A lysine on one loop of the target, a bacterial CBS domain protein, forms salt bridges with two acidic side chains of the starting nanobody. Around it lies a site built mostly from loops and helices.

Target sequence: MKNWKNVLINSDLSLQDAIKILDKEALRIVLIVDENKKLLGTLTDGDVRRALMQNKGLAISVNEVMSSKPKVAHANWTKERMLLEMEKYELLHLPIVDEQGILVGLETVHGLLEKPKI

Starting nanobody: QVQLVESGGGSVQAGGSLRLSCAASGKDLNIKMMGWFRQAPGKEREGVAALGVGLGITYYADSVKGRFTVSLDNAKNTVYLQMNSLKPEDTALYYCAALEIYYPNGLRDSYADYWGQGTQVTVSA

The two are predicted to dock like this:
Amino acid sequence: MKNWKNVLINSDLSLQDAIKILDKEALRIVLIVDENKKLLGTLTDGDVRRALMQNKGLAISVNEVMSSKPKVAHANWTKERMLLEMEKYELLHLPIVDEQGILVGLETVHGLLEKPKI
Amino acid sequence: QVQLVESGGGSVQAGGSLRLSCAASGKDLNIKMMGWFRQAPGKEREGVAALGVGLGITYYADSVKGRFTVSLDNAKNTVYLQMNSLKPEDTALYYCAALEIYYPNGLRDSYADYWGQGTQVTVSA
Repeated sequence: MKNWKNVLINSDLSLQDAIKILDKEALRIVLIVDENKKLLGTLTDGDVRRALMQNKGLAISVNEVMSSKPKVAHANWTKERMLLEMEKYELLHLPIVDEQGILVGLETVHGLLEKPKI
Repeated sequence: QVQLVESGGGSVQAGGSLRLSCAASGKDLNIKMMGWFRQAPGKEREGVAALGVGLGITYYADSVKGRFTVSLDNAKNTVYLQMNSLKPEDTALYYCAALEIYYPNGLRDSYADYWGQGTQVTVSA
């Protein structure tokens, strides 16, 4: 799933700019990484709604509003294991990291459903 | 991967102008920002100017604000650096860089994922 690379952002990016990426890139998530692409957090449409309900302005950095401890998959997981984890925690998105925490992919419920076993 | 090819360097007298170009090419380009670094003899490489592709993010070093302008031609994947009112202290090897992530606050060597070979700019008094 190559389009996850289009949603990588630095933690200093404003919420306003992150919303522009969310709006442009149909994944409904942005992935916050450091300069080595280590995953620092995630920001979803839900996170944006919660920030707005708390009267946080659009100029605030994503670091202040992101989910800093997201559930992740590891690179050696099967897609079945990722699906089970996503069902268990009701996740629409599951970042995939290596042993160093470097982001290597993103699993989504939509992506899993587009490859049915029939 | 991404290849960056700089051009437009040369010699000019103080007060003059030069325009640098950097064309990006490669398979599966994932470029979020393009910009310029420079390294003068005996000094560390420093960020000069950059802009975001698709977002209104720009960076200019304080020493070049008002004199240098970075611009982008999306159709050609080419970034330009227009350098006006050049000073001898602008003499350096100028490198094009491409970044896979948007960085709104500053321009550091560690942000660059791809580098060009550099083009020399020499400004004589």

That lysine is K37. The binder's CDR3 meets it and the target loop running from L8 to L13, while CDR1 reaches target N6 and CDR2 rests against the helix carrying target D17, K20 and I21. Residues are numbered sequentially, without an antibody scheme. Every structure and binding outcome here is a computer prediction, not a measurement.

N30D in the binder, when compared with the running best (so far, the starting nanobody), produces looser predicted binding. This CDR1 residue only grazes target K5 and N6 in either form, so the new negative charge gains no salt bridge. Elsewhere, binder S110 stops packing against target E35, but the contacts offer no clear explanation.

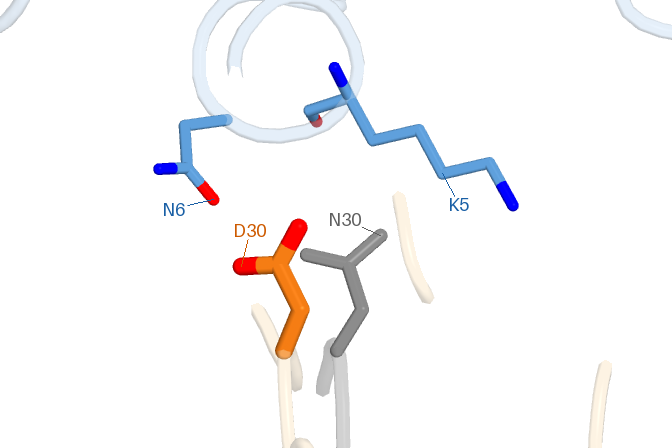
N30D beside target K5 and N6, with the old side chain in gray, the new one in orange and target residues in blue. Each close-up shows one of several predicted models, with close polar atoms joined by dashes; the text goes by what most predictions agree on, which may be fewer bonds.

With I101Y, the binder is expected to bind the target far less avidly. The CDR3 isoleucine nestles among target L8, I9, N10, V33 and K37, whereas the tyrosine design cannot be placed reliably. This partly hydrophobic pocket probably lacks room for a large ring with a polar tip.

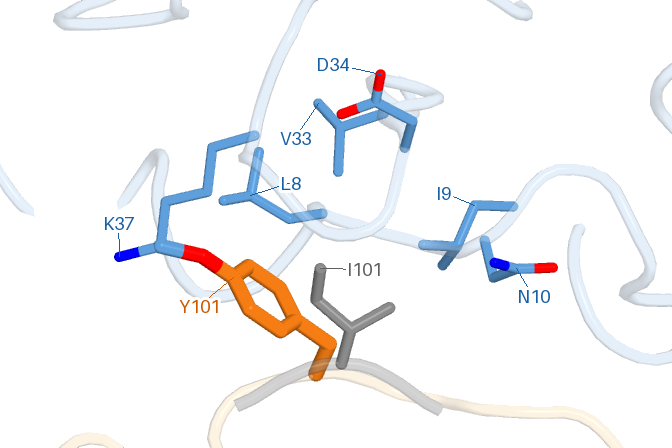
I101Y among target L8, I9, N10, V33, D34 and K37.

Here is the call for Y103L: predicted binding is down. Leucine still lies against target N10. Neighboring binder Y102 gains backbone hydrogen bonds to target L8 and N10, but binder I101 loses its packing against target I9 and N10. The flat ring may support this stretch of CDR3 better than a branched chain.

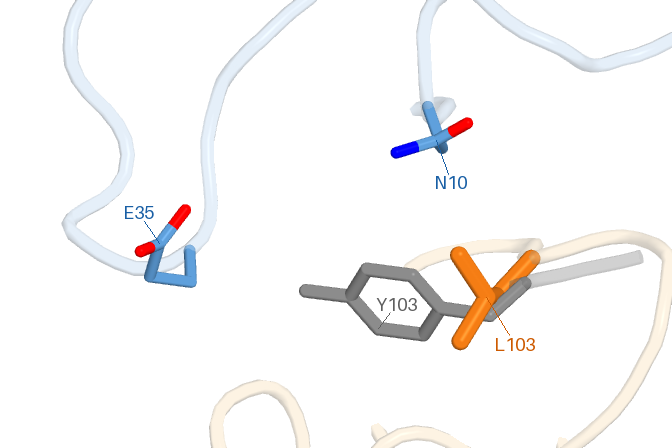
Y103L with target N10 and E35.

In the prediction, the P104I variant binds the target much less strongly than the running best. Proline rests on target D12 and L13, and with isoleucine no dependable binding arrangement emerges. A bulky hydrophobic group branching close to the backbone may fit poorly against this partly polar loop.

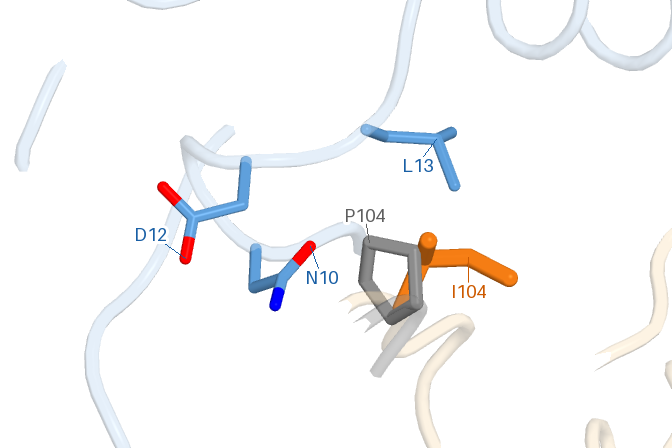
P104I near target N10, D12 and L13.

Swap in Y103R and the nanobody ends up a far weaker predicted binder. Tyrosine leans on target N10, while the arginine design has no trustworthy pose from which to read contacts. A flexible, charged chain is plausibly a poor substitute for the aromatic face.

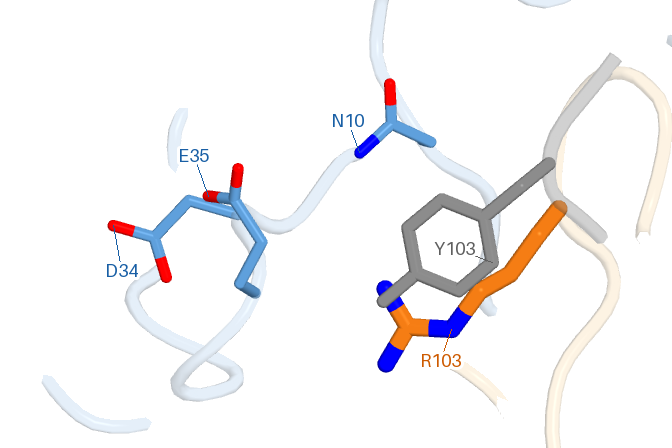
Y103R with target N10, D34 and E35.

With E100S, the modelled hold of the binder on the target loosens. This CDR3 glutamate both packs against target K37 and pairs with its charge. Short, neutral serine only brushes the lysine, so the lost salt bridge is the likely cost. Packing between binder S110 and target E35 also disappears.

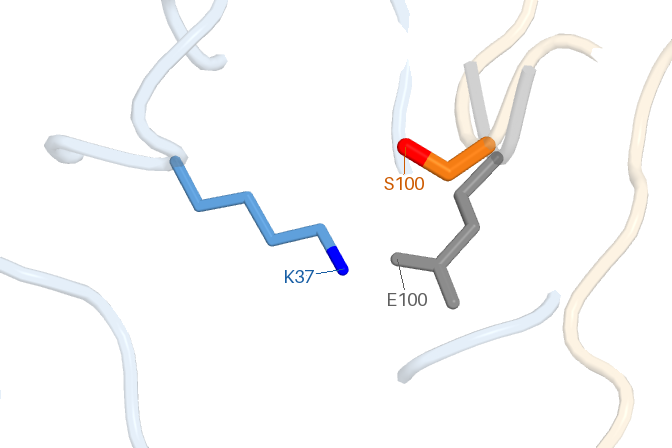
E100S beside target K37.

D113G, set against the running best, produces much looser computed binding. Glycine removes the other CDR3 salt bridge to target K37 and makes no lasting contact itself. Binder L55 also slips off target K20, and binder S110 loses its hydrogen bond to target E35, although binder Y102 gains backbone bonds. Both lost charge and added flexibility may contribute.

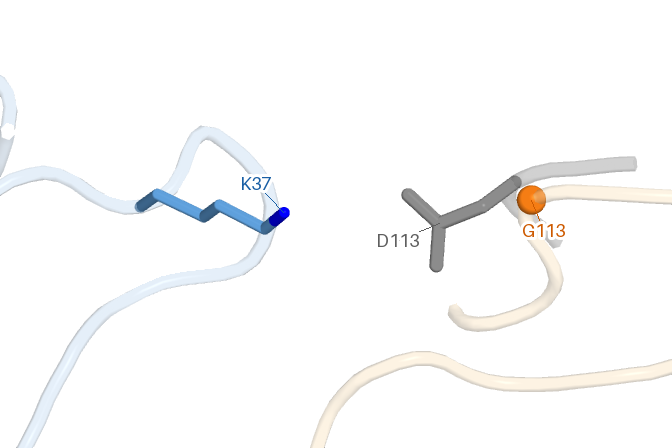
D113G beside target K37.

With Y103S, the binder is predicted to bind less avidly. Serine keeps the contact with target N10 and adds a hydrogen bond to it, while CDR2 gains packing against target D17 and K24. Extra contacts need not mean a better design: taken with leucine and arginine, serine suggests that the tyrosine ring is hard to replace.

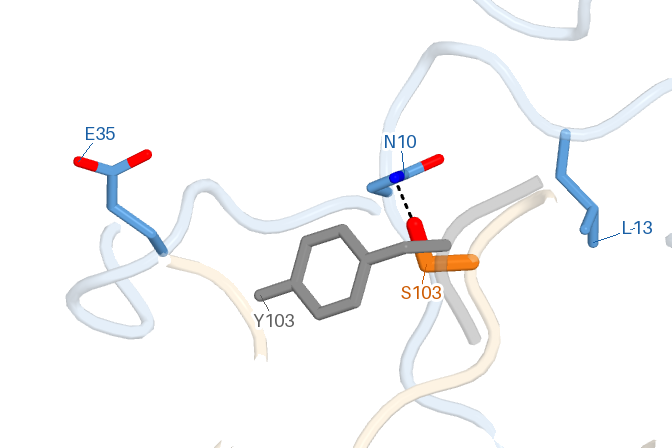
Y103S with target N10, L13 and E35.

The call for G52S is that predicted binding is up, and this design replaces the starting nanobody as the running best. Neither residue at this CDR2 position makes a sustained target contact. Binder Y102, however, gains backbone hydrogen bonds with target L8 and N10 and packs against I9, while binder S110 loses packing against target E35. Serine may steady the binder's loops indirectly, though the same bonds appear in poorer designs and cannot be the whole explanation.

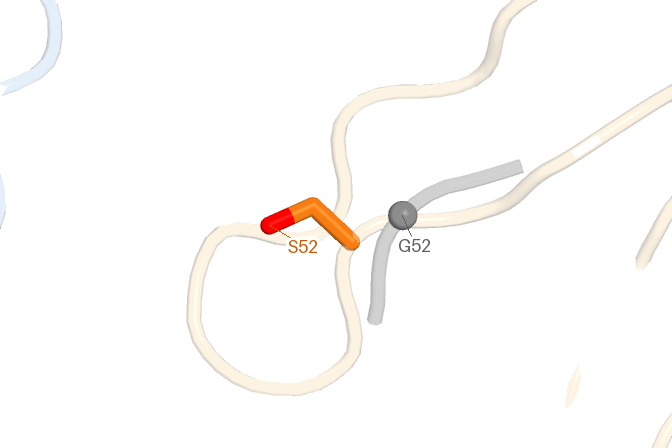
G52S, with no target residue close enough to be drawn.

The S110E variant seems, by computation, to bind about as strongly as the running best and is not kept. Serine's hydrogen bond to target E35 disappears, and glutamate finds no stable partner. That CDR3 bond therefore looks dispensable.

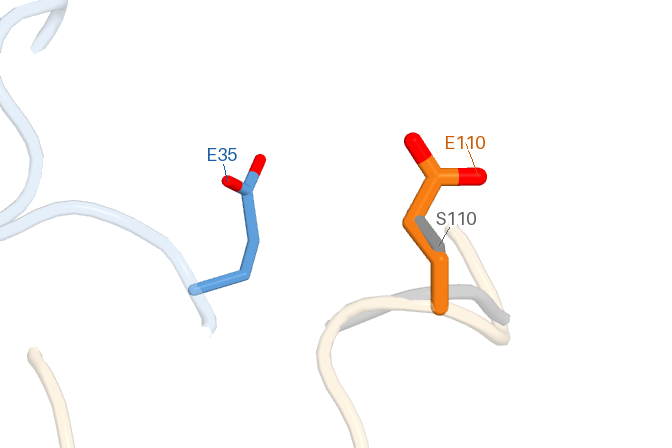
S110E near target E35.

Swap in P104R and the nanobody ends up a stronger predicted binder, so this mutation joins G52S in the running best. Where proline simply packs against target N10, D12 and L13, arginine hydrogen-bonds to the backbone of target D12 and A59 and lies against D12 and S14. Its own backbone also bonds to D12, and binder Y102 gains contact with target L13. Unlike isoleucine, arginine has the reach and the donors to engage backbone carbonyls, which may explain the gain.

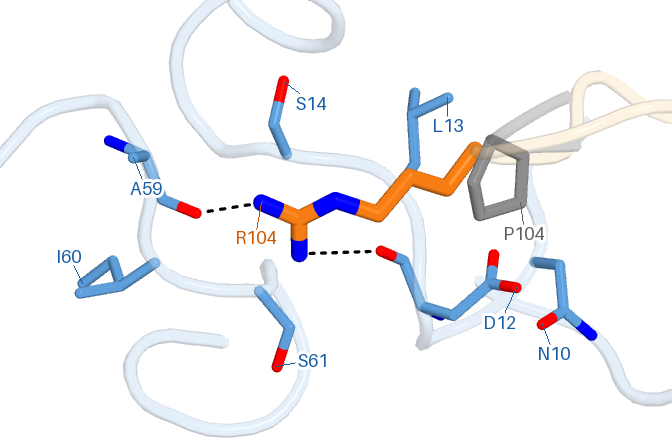
P104R among target N10, D12, L13, S14, A59, I60 and S61.

With Y102E, the binder's predicted hold on the target loosens. Glutamate retains the backbone bonds with target L8 and N10 and still touches I9, L13 and I21. Those three side chains are hydrophobic, so a carboxylate probably pays a price for shedding water beside them. Elsewhere, among other shifts, the backbone of binder R104 loses its bond to target D12.

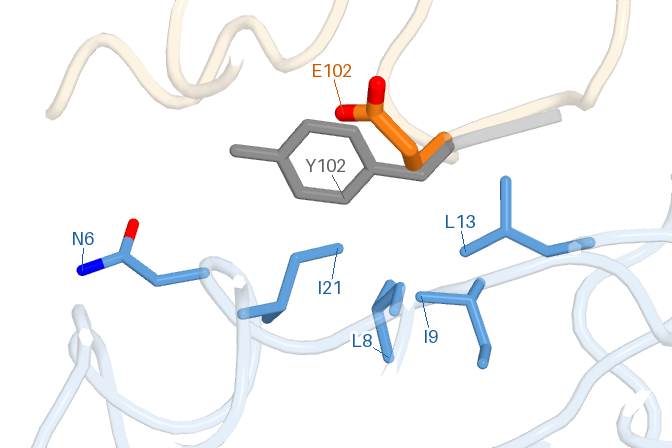
Y102E among target N6, L8, I9, L13 and I21.

K32D in the binder produces far looser modelled binding than the running best. The CDR1 lysine touches and hydrogen-bonds to target N6, whereas the aspartate design yields no reliable complex. A negative charge may be unwelcome here, but there are no new contacts to show why.

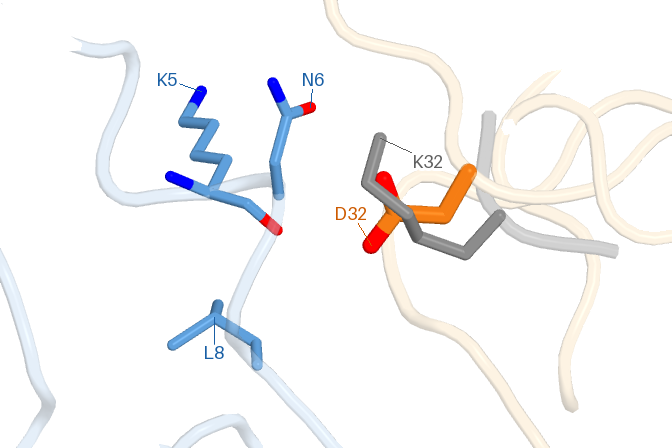
K32D with target K5, N6 and L8.

With K32S, the binder is expected to bind much as before, and the running best stands. Serine gives up target N6 and only skims K5. Binder I101 gains contact with target E35, while the backbone of binder R104 loses its bond to target D12. Position 32 apparently does not require a positive charge.

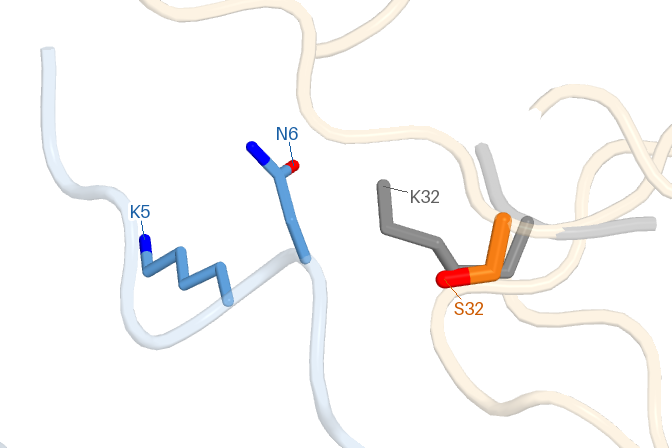
K32S with target K5 and N6.

For I57T, the call is that predicted binding is flat, so isoleucine stays. Both side chains sit at the fringe of the interface, scarcely reaching target D17 and K20, which may be why this CDR2 position tolerates a smaller, polar residue. Binder L55 gains packing against target D17 without evident benefit.

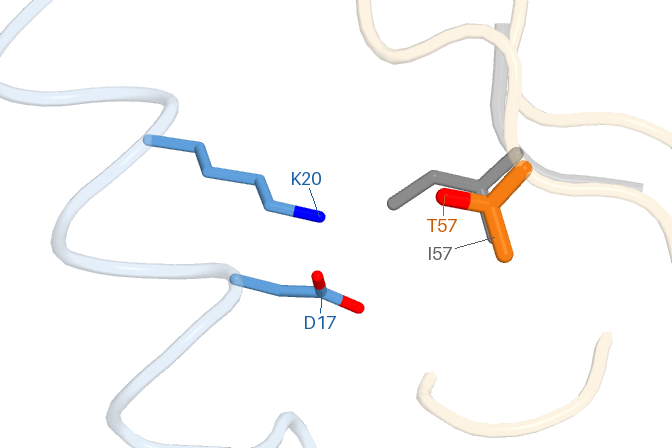
I57T near target D17 and K20.

As modelled, the K32N variant binds more strongly than the running best, and the mutation is kept. Asparagine still lies against target N6 but trades the hydrogen bond with it for one to the backbone of target K5. The changes at binder I101 and R104 match those seen with serine, so the neutral amide's own contacts are the likelier source of the gain.

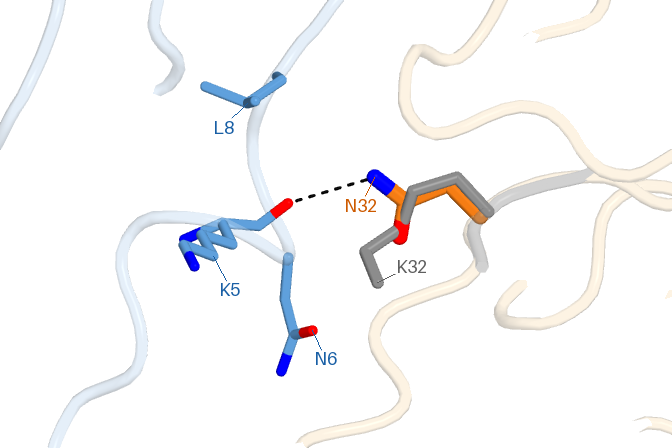
K32N with target K5, N6 and L8.

The best design overall carries K32N, G52S and P104R. It is predicted to bind far better than the starting nanobody, with a confidently modelled interface.

Final sequence: QVQLVESGGGSVQAGGSLRLSCAASGKDLNINMMGWFRQAPGKEREGVAALSVGLGITYYADSVKGRFTVSLDNAKNTVYLQMNSLKPEDTALYYCAALEIYYRNGLRDSYADYWGQGTQVTVSA

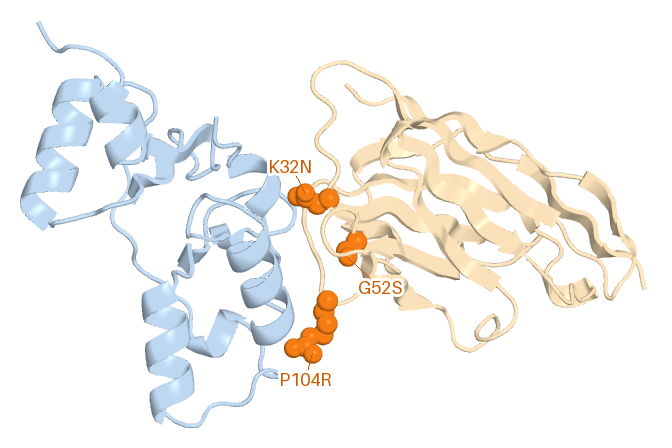
The whole final complex, with the target in pale blue, the binder in pale orange and the side chains of K32N, G52S and P104R as orange spheres.

The predictions favor a binder whose CDR3 lies along the target loop from L8 to S14. Binder position 101 suits a compact hydrophobic side chain, fitted against target L8, I9 and V33. Tyrosine is preferred at 102, where it covers target I9, L13 and I21 while its backbone pairs with the loop, and at 103, against target N10. At 104, a long hydrogen-bond donor reaches the backbone of target D12. Acidic residues are favored at binder positions 100 and 113, the original partners of target K37, although only E100 shows that salt bridge in the final complex.

Outside CDR3, the predictions favor a neutral amide at binder position 32 and serine over glycine at 52, with the untested L55 resting on the target helix. Binder positions 57 and 110 tolerate the mutations tried. The changes to avoid are a large ring at 101, negative charge at 30, 32 or 102, loss of the ring at 103, isoleucine at 104, and removal of the acid at 100 or 113.